Researcher: The target is an RNA polymerase sigma factor from Xanthomonadales.

Target sequence: MTLRQDALYASYQRMERPLFNVLYRQLWQAEDCQDVIHDSYVRVWERRDKVDETTLDALVWTTALNLAKNRLRWRVLRRHDTLDEASSPLASDAKPQDFLATRQLHEALRKLPRAWQQVLLLSEFSGLRGTEIASVLGIPAGTVASRKHLAMERLKTLMGASFDA

Starting minibinder: MSRRERRRRERREELVTQALNNIEDIVFEGDLPEGSEEYKRVFSYGLELAREFLEEAEGREVDPILYEFAKAILENPEVRERAERIAA

Here is the predicted structure of the unmutated complex.
């Protein structure tokens, strides 16, 4: 099976926004998000002889999340190699254009383990159903449900602590 | 605590969180081959940051979610086994 170029372009058109919304909350740098999205589609196209249109969007999600993890690893290592820990962008340096309450939510999200954060972000911003999230992340559907529950419980604690403080 | 001191603490805690996430990615998700130089750098630096954070946290108020995350990673048997192999 060979992926058609028009199918790839159609995927990009419908996926760019959900991809950006999820990736931005992990990377907190718009340029990195744009690069990850474009690199994801380049990599899928390079493997076009092995890609089925019915699984195209899931493969793009998996590719993008892996590229984002690679960039986050580089950010940590780059800080190890520098004298100034503030020289690399962190999510705490982001300036969302949203209400103050939305900013508090973003700060709380940064404090979650990535495994929980990914399930929550995909649940809220990807448009994927739980079974599709499970497929993208390579985990059982029950694990999607339990991680979402744990993430929500932790957010409630973080948001309550911020409110009380 | 001043605004500058709070920002510095937040940046430090975010770095520790990302380092712990990276350890999960490579140890539990298999994102890098265990013998690679990148694996060793990510793993060793992440463990160092986690240990330093826990030591600095004694007697202070810290982010309780990050504290539990760091402890869970450092106490995990697979993480401890890999740490011993890298030190050998």
């Amino acid at each position: 099976m060979t992926l058609r170029q028009d199918a790839l372009y159609a995927s990009y058109q419908r996926m760019e926004r959900p991809l950006f919304n999820v990736l931005y909350r992990q990377l907190w740098q718009a340029e990195d998000c744009q690069d990850v999205i474009h690199d994801s589609y380049v990599r899928v196209w390079e493997r076009r002889d092995k890609v089925d249109e019915t699984t195209l969007d899931a493969l793009v999600w998996t590719t993008a999340l892996n590229l984002a993890k690679n960039r986050l690893r580089w950010r940590v290592l780059r800080r190890h190699d520098t004298l100034d820990e503030a020289s690399s962008p962190l999510a705490s340096d982001a300036k969302p254009q949203d209400f103050l309450a939305t900013r508090q939510l973003h700060e709380a999200l940064r404090k979650l383990p990535r495994a929980w954060q990914q399930v929550l972000l995909l649940s809220e911003f990807s448009g994927l159903r739980g079974t599709e999230i499970a497929s993208v992340l390579g985990i059982p559907a029950g694990t999607v449900a339990s991680r979402k529950h744990l993430a929500m419980e932790r957010l409630k604690t973080l948001m309550g602590a911020s409110f009380d403080a | 605590m001043s605004r500058r001191e709070r920002r510095r603490r937040e940046r430090r805690e975010e770095l520790v969180t990302q380092a712990l996430n990276n350890i999960e990615d490579i140890v539990f998700e298999g994102d890098l081959p265990e013998g690679s130089e990148e694996y060793k750098r990510v793993f060793s630096y992440g463990l160092e940051l986690a240990r330093e954070f826990l030591e600095e946290a004694e007697g202070r108020e810290v982010d309780p979610i990050l504290y539990e995350f760091a402890k869970a990673i450092l106490e995990n048997p697979e993480v401890r086994e890999r740490a011993e192999r890298i030190a050998a």

All structures and binding outcomes here are computed, not measured.

The first variant replaces binder loop residue L32, which rests against target R73, with phenylalanine. Is binding predicted to survive L32F intact?

Modeller: No, it weakens sharply, and the binder can no longer be placed reliably. Both side chains are hydrophobic, so the larger, rigid ring may simply fit poorly beside R73.

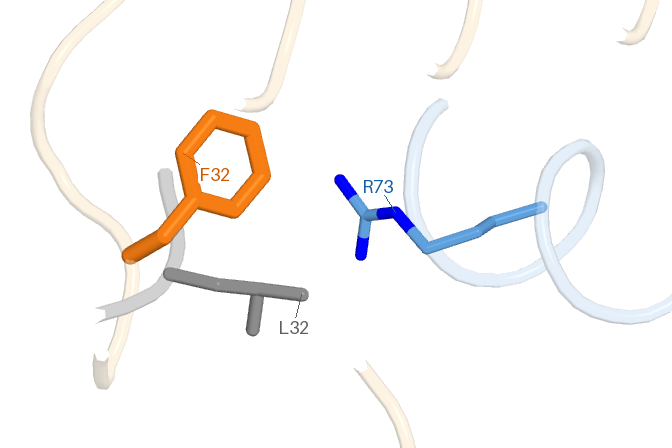
Binder replacement L32F near target R73, with the old side chain gray, the new one orange and target residues blue. Here and below, any dashes link polar atoms that lie close in one sampled model; a bond that most other predictions lack is treated as absent in the text.

Researcher: Binder R7, in helix 1, has no steady target contact, while R41, in helix 2, forms a salt bridge with target D81. Do R7I and R41G bring stronger predicted binding?

Modeller: No, it weakens greatly, with no dependable pose. Glycine gives up the salt bridge and tends to destabilize helices, though R7I could share the blame.

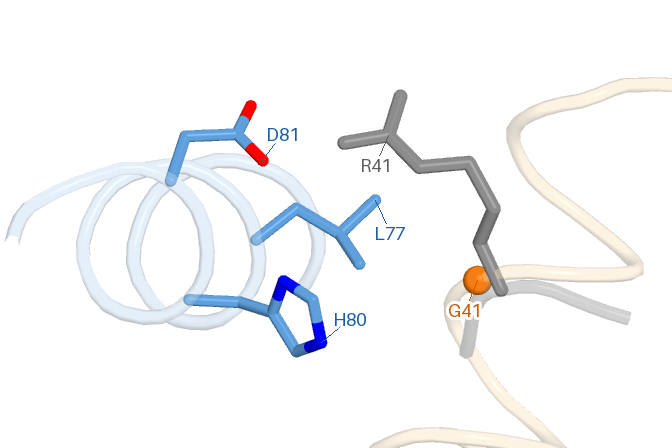
Binder R41G beside target L77, H80 and D81.

Researcher: Next come R7A and N22T. Binder N22, in helix 1, lies against target R73 and hydrogen-bonds to R114. Is the pair predicted to be beneficial, detrimental or neutral?

Modeller: Strongly detrimental, leaving the binder's placement uncertain. Threonine may be too short to reach R114, but its effect cannot be separated from that of R7A.

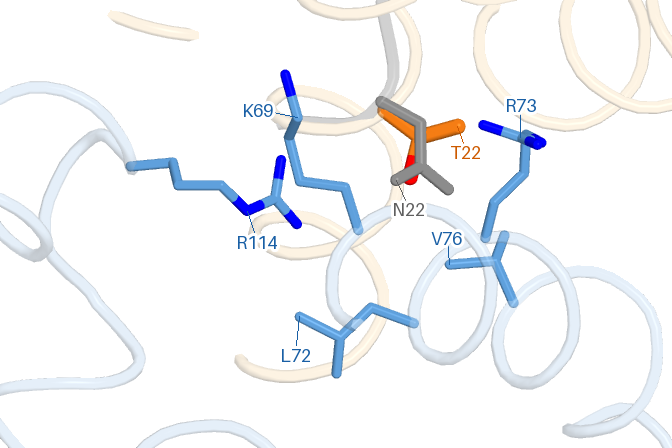
Binder N22T among target K69, L72, R73, V76 and R114.

Researcher: Binder E10, in helix 1, makes no consistent contact with the target. Does modelled binding survive E10N intact?

Modeller: Yes, and it improves, so this variant becomes the baseline. N10 hydrogen-bonds to target K111. Binder E13 gains a salt bridge with that lysine and E14 settles against it, although E14 also nears the like charge of target E107. The neutral amide probably helps this acidic stretch gather around K111.

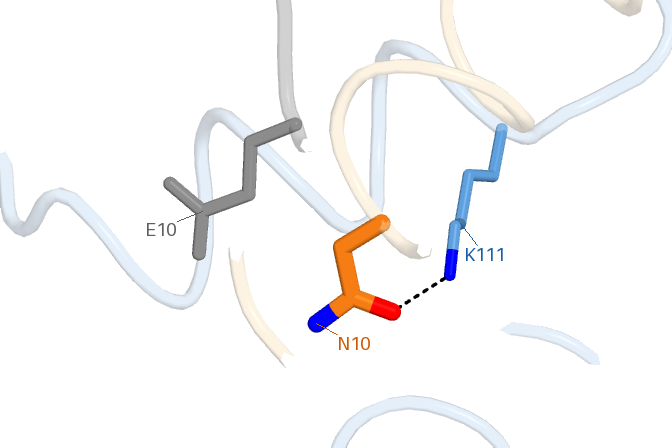
Binder E10N beside target K111.

Researcher: N10V replaces that K111 partner, and D25Q replaces a helix 1 aspartate that touches target K69 and makes a salt bridge with R114. Is stronger binding expected?

Modeller: No, it falls far below the baseline, and no convincing complex emerges. Valine's side chain cannot hydrogen-bond and glutamine has no charge, so either loss could be responsible.

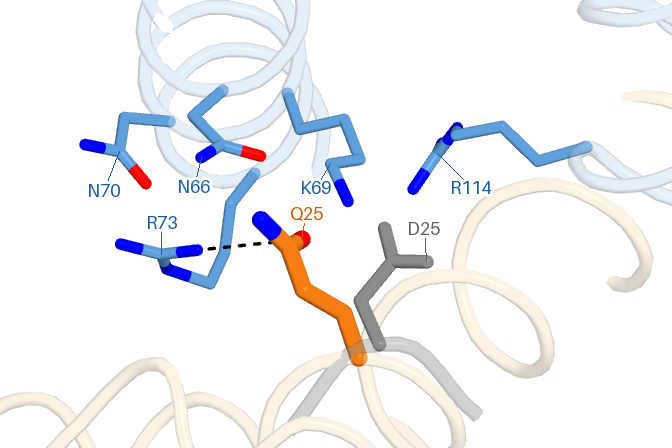
Binder D25Q near target K69, R73 and R114.

Researcher: In the baseline, binder R7 sits against the like-charged target R103. Binder N21, in helix 1, touches target P113 and R114 and hydrogen-bonds to the backbone of L112 and R114. Which predicted label suits R7E with N21V?

Modeller: Detrimental, by a wide margin, with no trustworthy pose. Glutamate ought to suit R103, so I suspect the loss of asparagine's hydrogen bonds, but the pairing leaves that open.

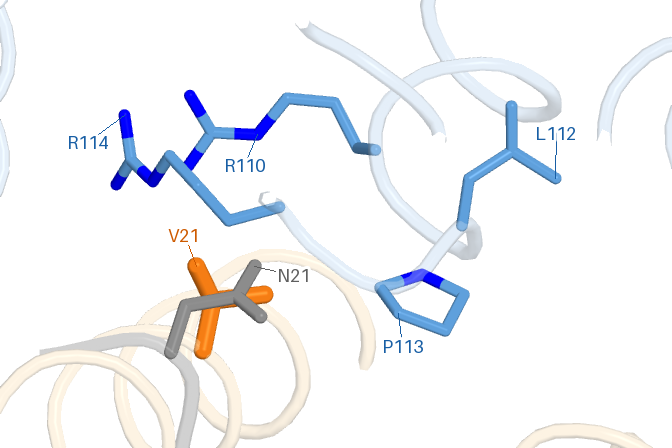
Binder N21V beside target L112, P113 and R114.

Researcher: Also in helix 1, binder E13 leans on target K111 through a salt bridge, and I26 just grazes target R73. Is binding expected to survive E13G and I26L?

Modeller: No, it drops steeply, and the docking becomes unreliable. Glycine removes the charge pair and may loosen the helix, while leucine could alter the binder's own packing.

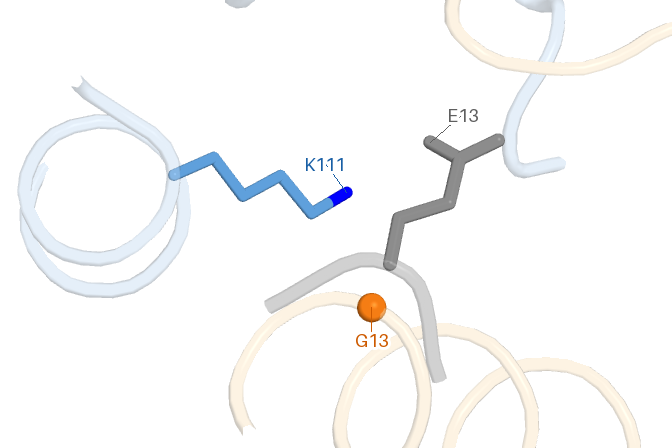
Binder E13G beside target K111.

Researcher: D25W replaces the aspartate paired with target R114, and I65W replaces a helix 3 residue that touches target R154. Do they give stronger predicted binding?

Modeller: No, it is much weaker. W25 lies against target K69, L72, R73 and R114, and W65 against P113, W116 and R154. However, the D25 salt bridge is gone, binder V42 leaves target R73, and binder F69 leaves target P113. The added bulk apparently fails to repay those losses, despite new polar contacts from binder Q18 and E29.

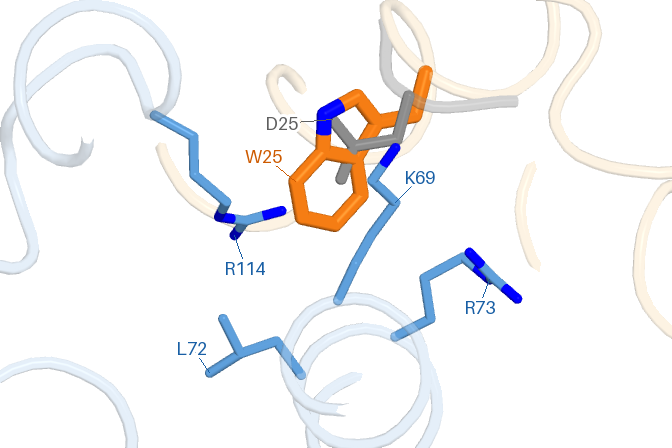
Binder D25W against target K69, L72, R73 and R114.

Researcher: N22D alone puts a charge on the binder residue that touches target R73 and hydrogen-bonds to R114. Is the prediction beneficial, detrimental or neutral?

Modeller: Markedly detrimental. D22 keeps R73 and forms a salt bridge with R114, which looks favorable. Meanwhile, binder L15 and Q18 shift toward target V76, losing a contact with R79 and a hydrogen bond to the R110 backbone, respectively. Helix 1 may sit differently, but the contacts do not explain so large a drop.

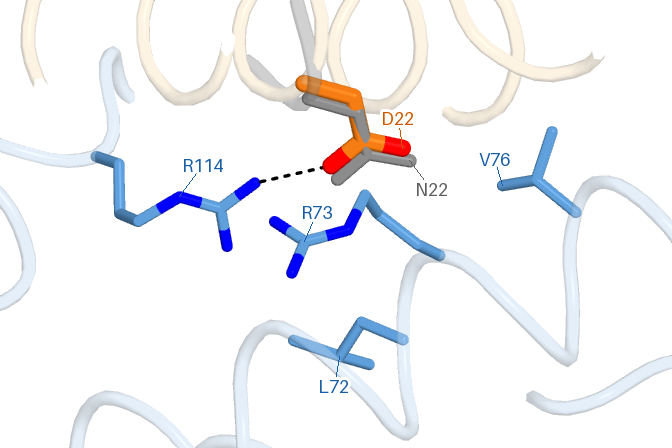
Binder N22D near target R73, V76 and R114.

Researcher: E13D shortens the binder's acidic partner for target K111. D31Y replaces a loop aspartate that has salt bridges with target K69 and R73. Does predicted binding survive both?

Modeller: No, it weakens severely, and the binding arrangement is unresolved. Aspartate may not reach K111, and tyrosine cannot form salt bridges. This variant cannot tell those effects apart.

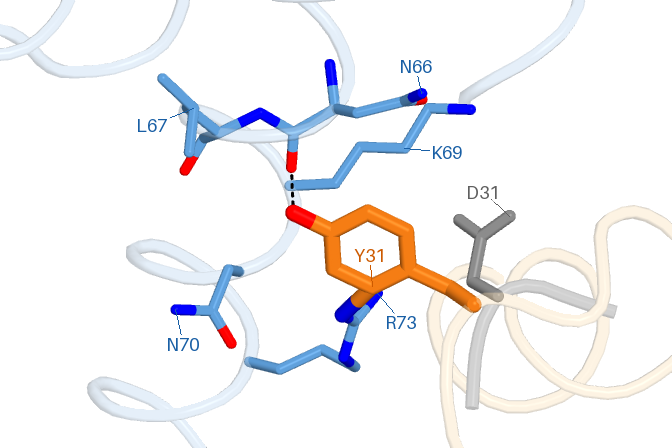
Binder D31Y near target K69, N70 and R73.

Researcher: Binder V42, in helix 2, nestles against target R73 and L77, while I65 touches target R154. Do V42M and I65M strengthen modelled binding?

Modeller: No, it is plainly weaker. M42 keeps the same partners and M65 adds target P113. But binder L32 and E38 lose their hold on target R73, with E38 now touching W74, and binder D25 packs less closely with R114. The longer side chains may be nudging their neighbors out of place.

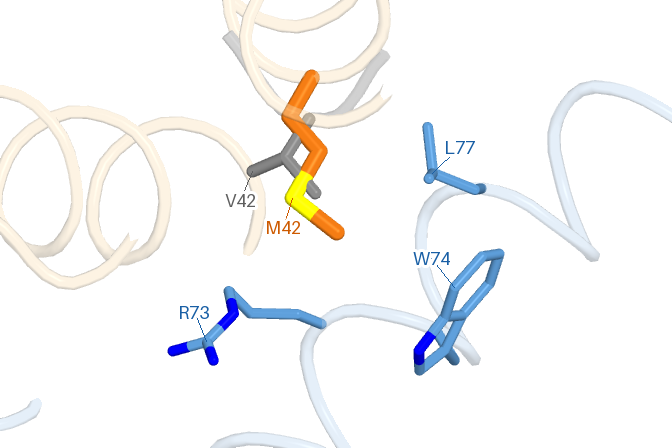
Binder V42M beside target R73, W74 and L77.

Researcher: Binder Y45, in helix 2, rests on target V76 and H80. Which label does the prediction give Y45L?

Modeller: Neutral, so the baseline stays. L45 keeps H80 and trades V76 for L77. This partly hydrophobic patch seems content with either a ring or an aliphatic side chain.

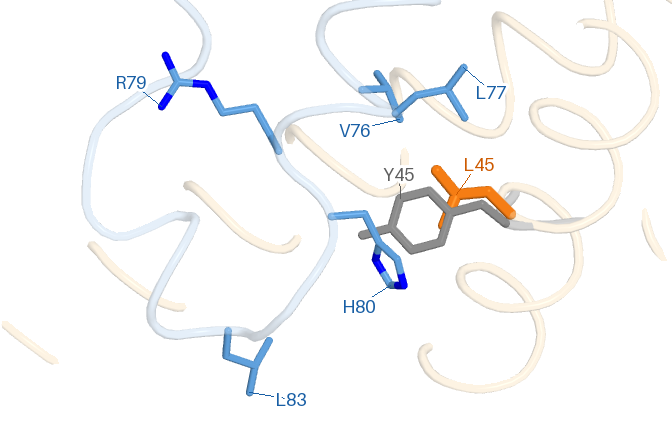
Binder Y45L near target V76, L77 and H80.

Researcher: I26V trims the binder residue that only brushes target R73. Is binding predicted to come through intact?

Modeller: Yes, essentially intact, though the replacement is not kept. V26 has no steady target contact. Binder D31 loses its salt bridge with R73 and L15 leaves target R79, while binder E38 settles against R73 and L77, and R41 hydrogen-bonds to the L77 backbone. These shifts appear to balance.

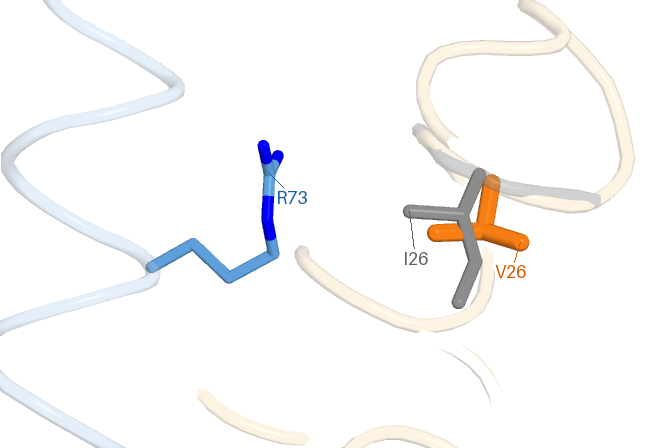
Binder I26V near target R73.

Researcher: Now take D31Y by itself, at the binder aspartate bridging target K69 and R73. Is stronger binding predicted?

Modeller: No, it weakens drastically, without a credible pose. D31Y is therefore enough to account for the earlier drop with E13D, whose own effect remains unknown. This basic patch probably wants a compact acid, although tyrosine's bulk may matter as much as the lost charge.

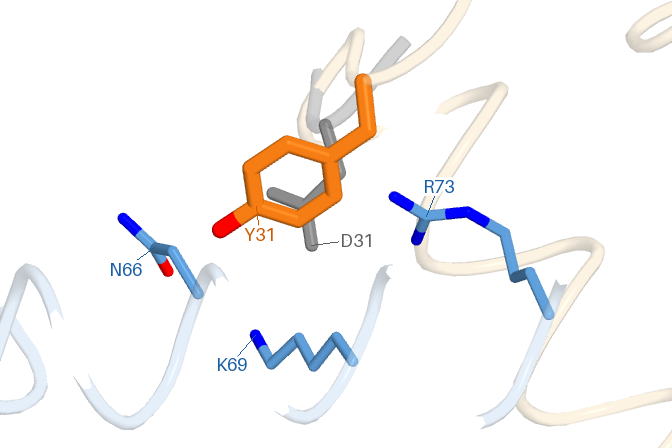
Binder D31Y beside target N66, K69 and R73.

Researcher: D25Y, also alone, replaces the binder aspartate lying against target K69 and paired with R114. Beneficial, detrimental or neutral in the model?

Modeller: Heavily detrimental, and the binder finds no well-defined position. Glutamine, tryptophan and tyrosine all remove the charge and add size, and all appear in much poorer variants. Only tyrosine is isolated, but the pattern suggests that a small acid belongs here.

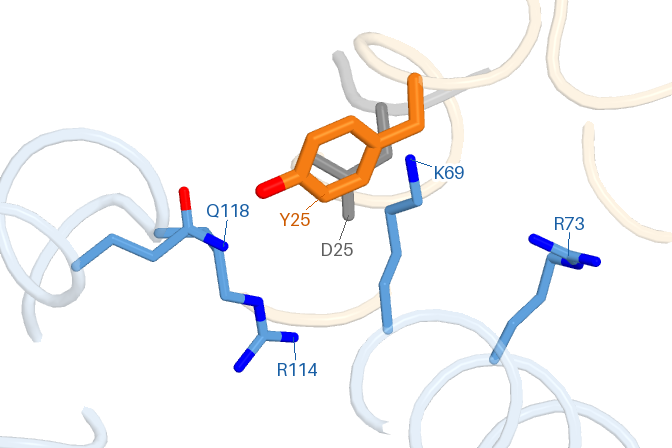
Binder D25Y among target K69, R73, R114 and Q118.

Researcher: Binder E48, in helix 2, has no lasting target contact, and I65 touches target R154. Does predicted binding survive E48R and I65F?

Modeller: Yes, and it improves greatly, making this the new baseline. R48 only skims target H80, whereas F65 packs against P113, W116 and R154. The ring plausibly fills that patch better than isoleucine, though the credit cannot be divided between the replacements. Tryptophan reaches the same residues, but its pairing with D25W may mask any benefit.

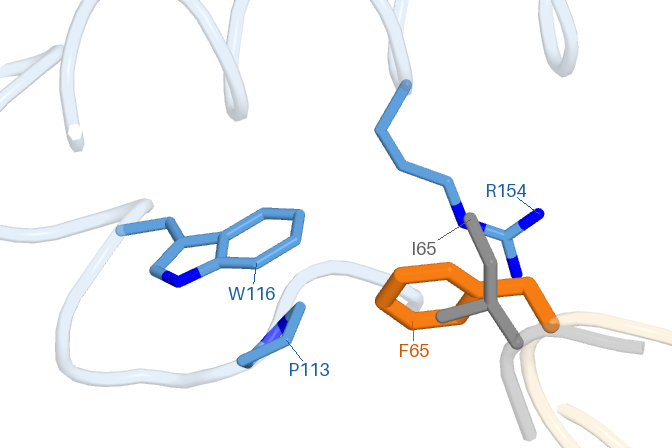
Binder I65F against target P113, W116 and R154.

Researcher: T17F replaces a helix 1 residue touching target K111, and F65V replaces the ring on target P113, W116 and R154. Is binding expected to be stronger than the baseline's?

Modeller: No, it is far weaker. F17 spreads over target K111, L112, P113 and R154, but V65 retains only R154. Binder F69 also loses target P113, and binder R6 loses A165. Valine may leave the patch underfilled, or F17 may crowd it.

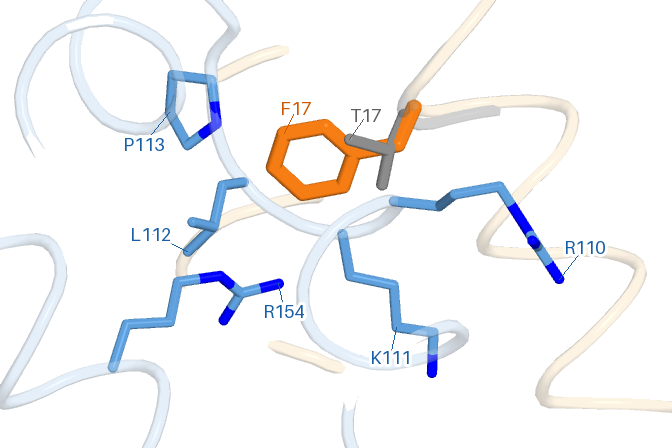
Binder T17F near target K111, L112, P113 and R154.

Researcher: Which design comes out best, and what does this target want from a binder?

Modeller: The best carries E10N, E48R and I65F. Its interface is confidently modelled, and its predicted binding is far better than the starting design's.

Final sequence: MSRRERRRRNRREELVTQALNNIEDIVFEGDLPEGSEEYKRVFSYGLRLAREFLEEAEGREVDPFLYEFAKAILENPEVRERAERIAA

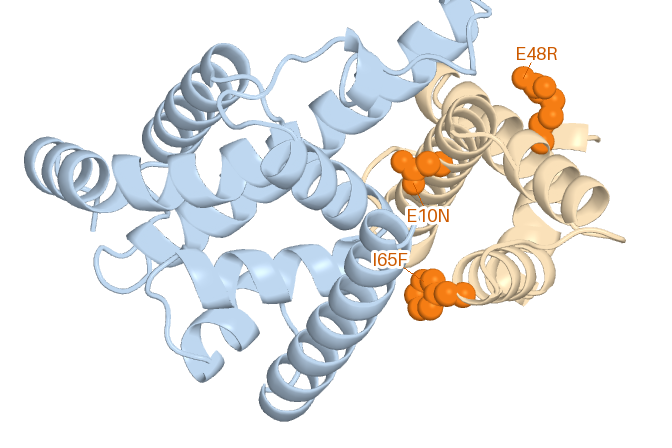
The final complex, with the target pale blue, the binder pale orange and side chains that differ from the start as orange spheres.

Modeller: The predictions favor compact acids at binder D25 and D31, facing target R114 and the K69 and R73 patch. They favor neutral amides at binder N10, for target K111, and at N22, for R114. Binder N21's hydrogen bonds to the target backbone and the salt bridges from E13 to K111 and R41 to D81 also look worth keeping, though that evidence comes from paired replacements.

For packing, they favor leucine at binder position 32 and, less certainly, valine at 42, both against target R73. Phenylalanine at 65, alongside R48, is the favored cover for target P113, W116 and R154. Binder position 45 accepts leucine and position 26 accepts valine, without gain.

The predictions argue against aromatic rings at binder positions 25, 31 and 32, against aspartate at 22, and tentatively against glycine in the contacting helices. Extra contacts, even a new salt bridge to this basic surface, are no sure gain when neighboring contacts give way.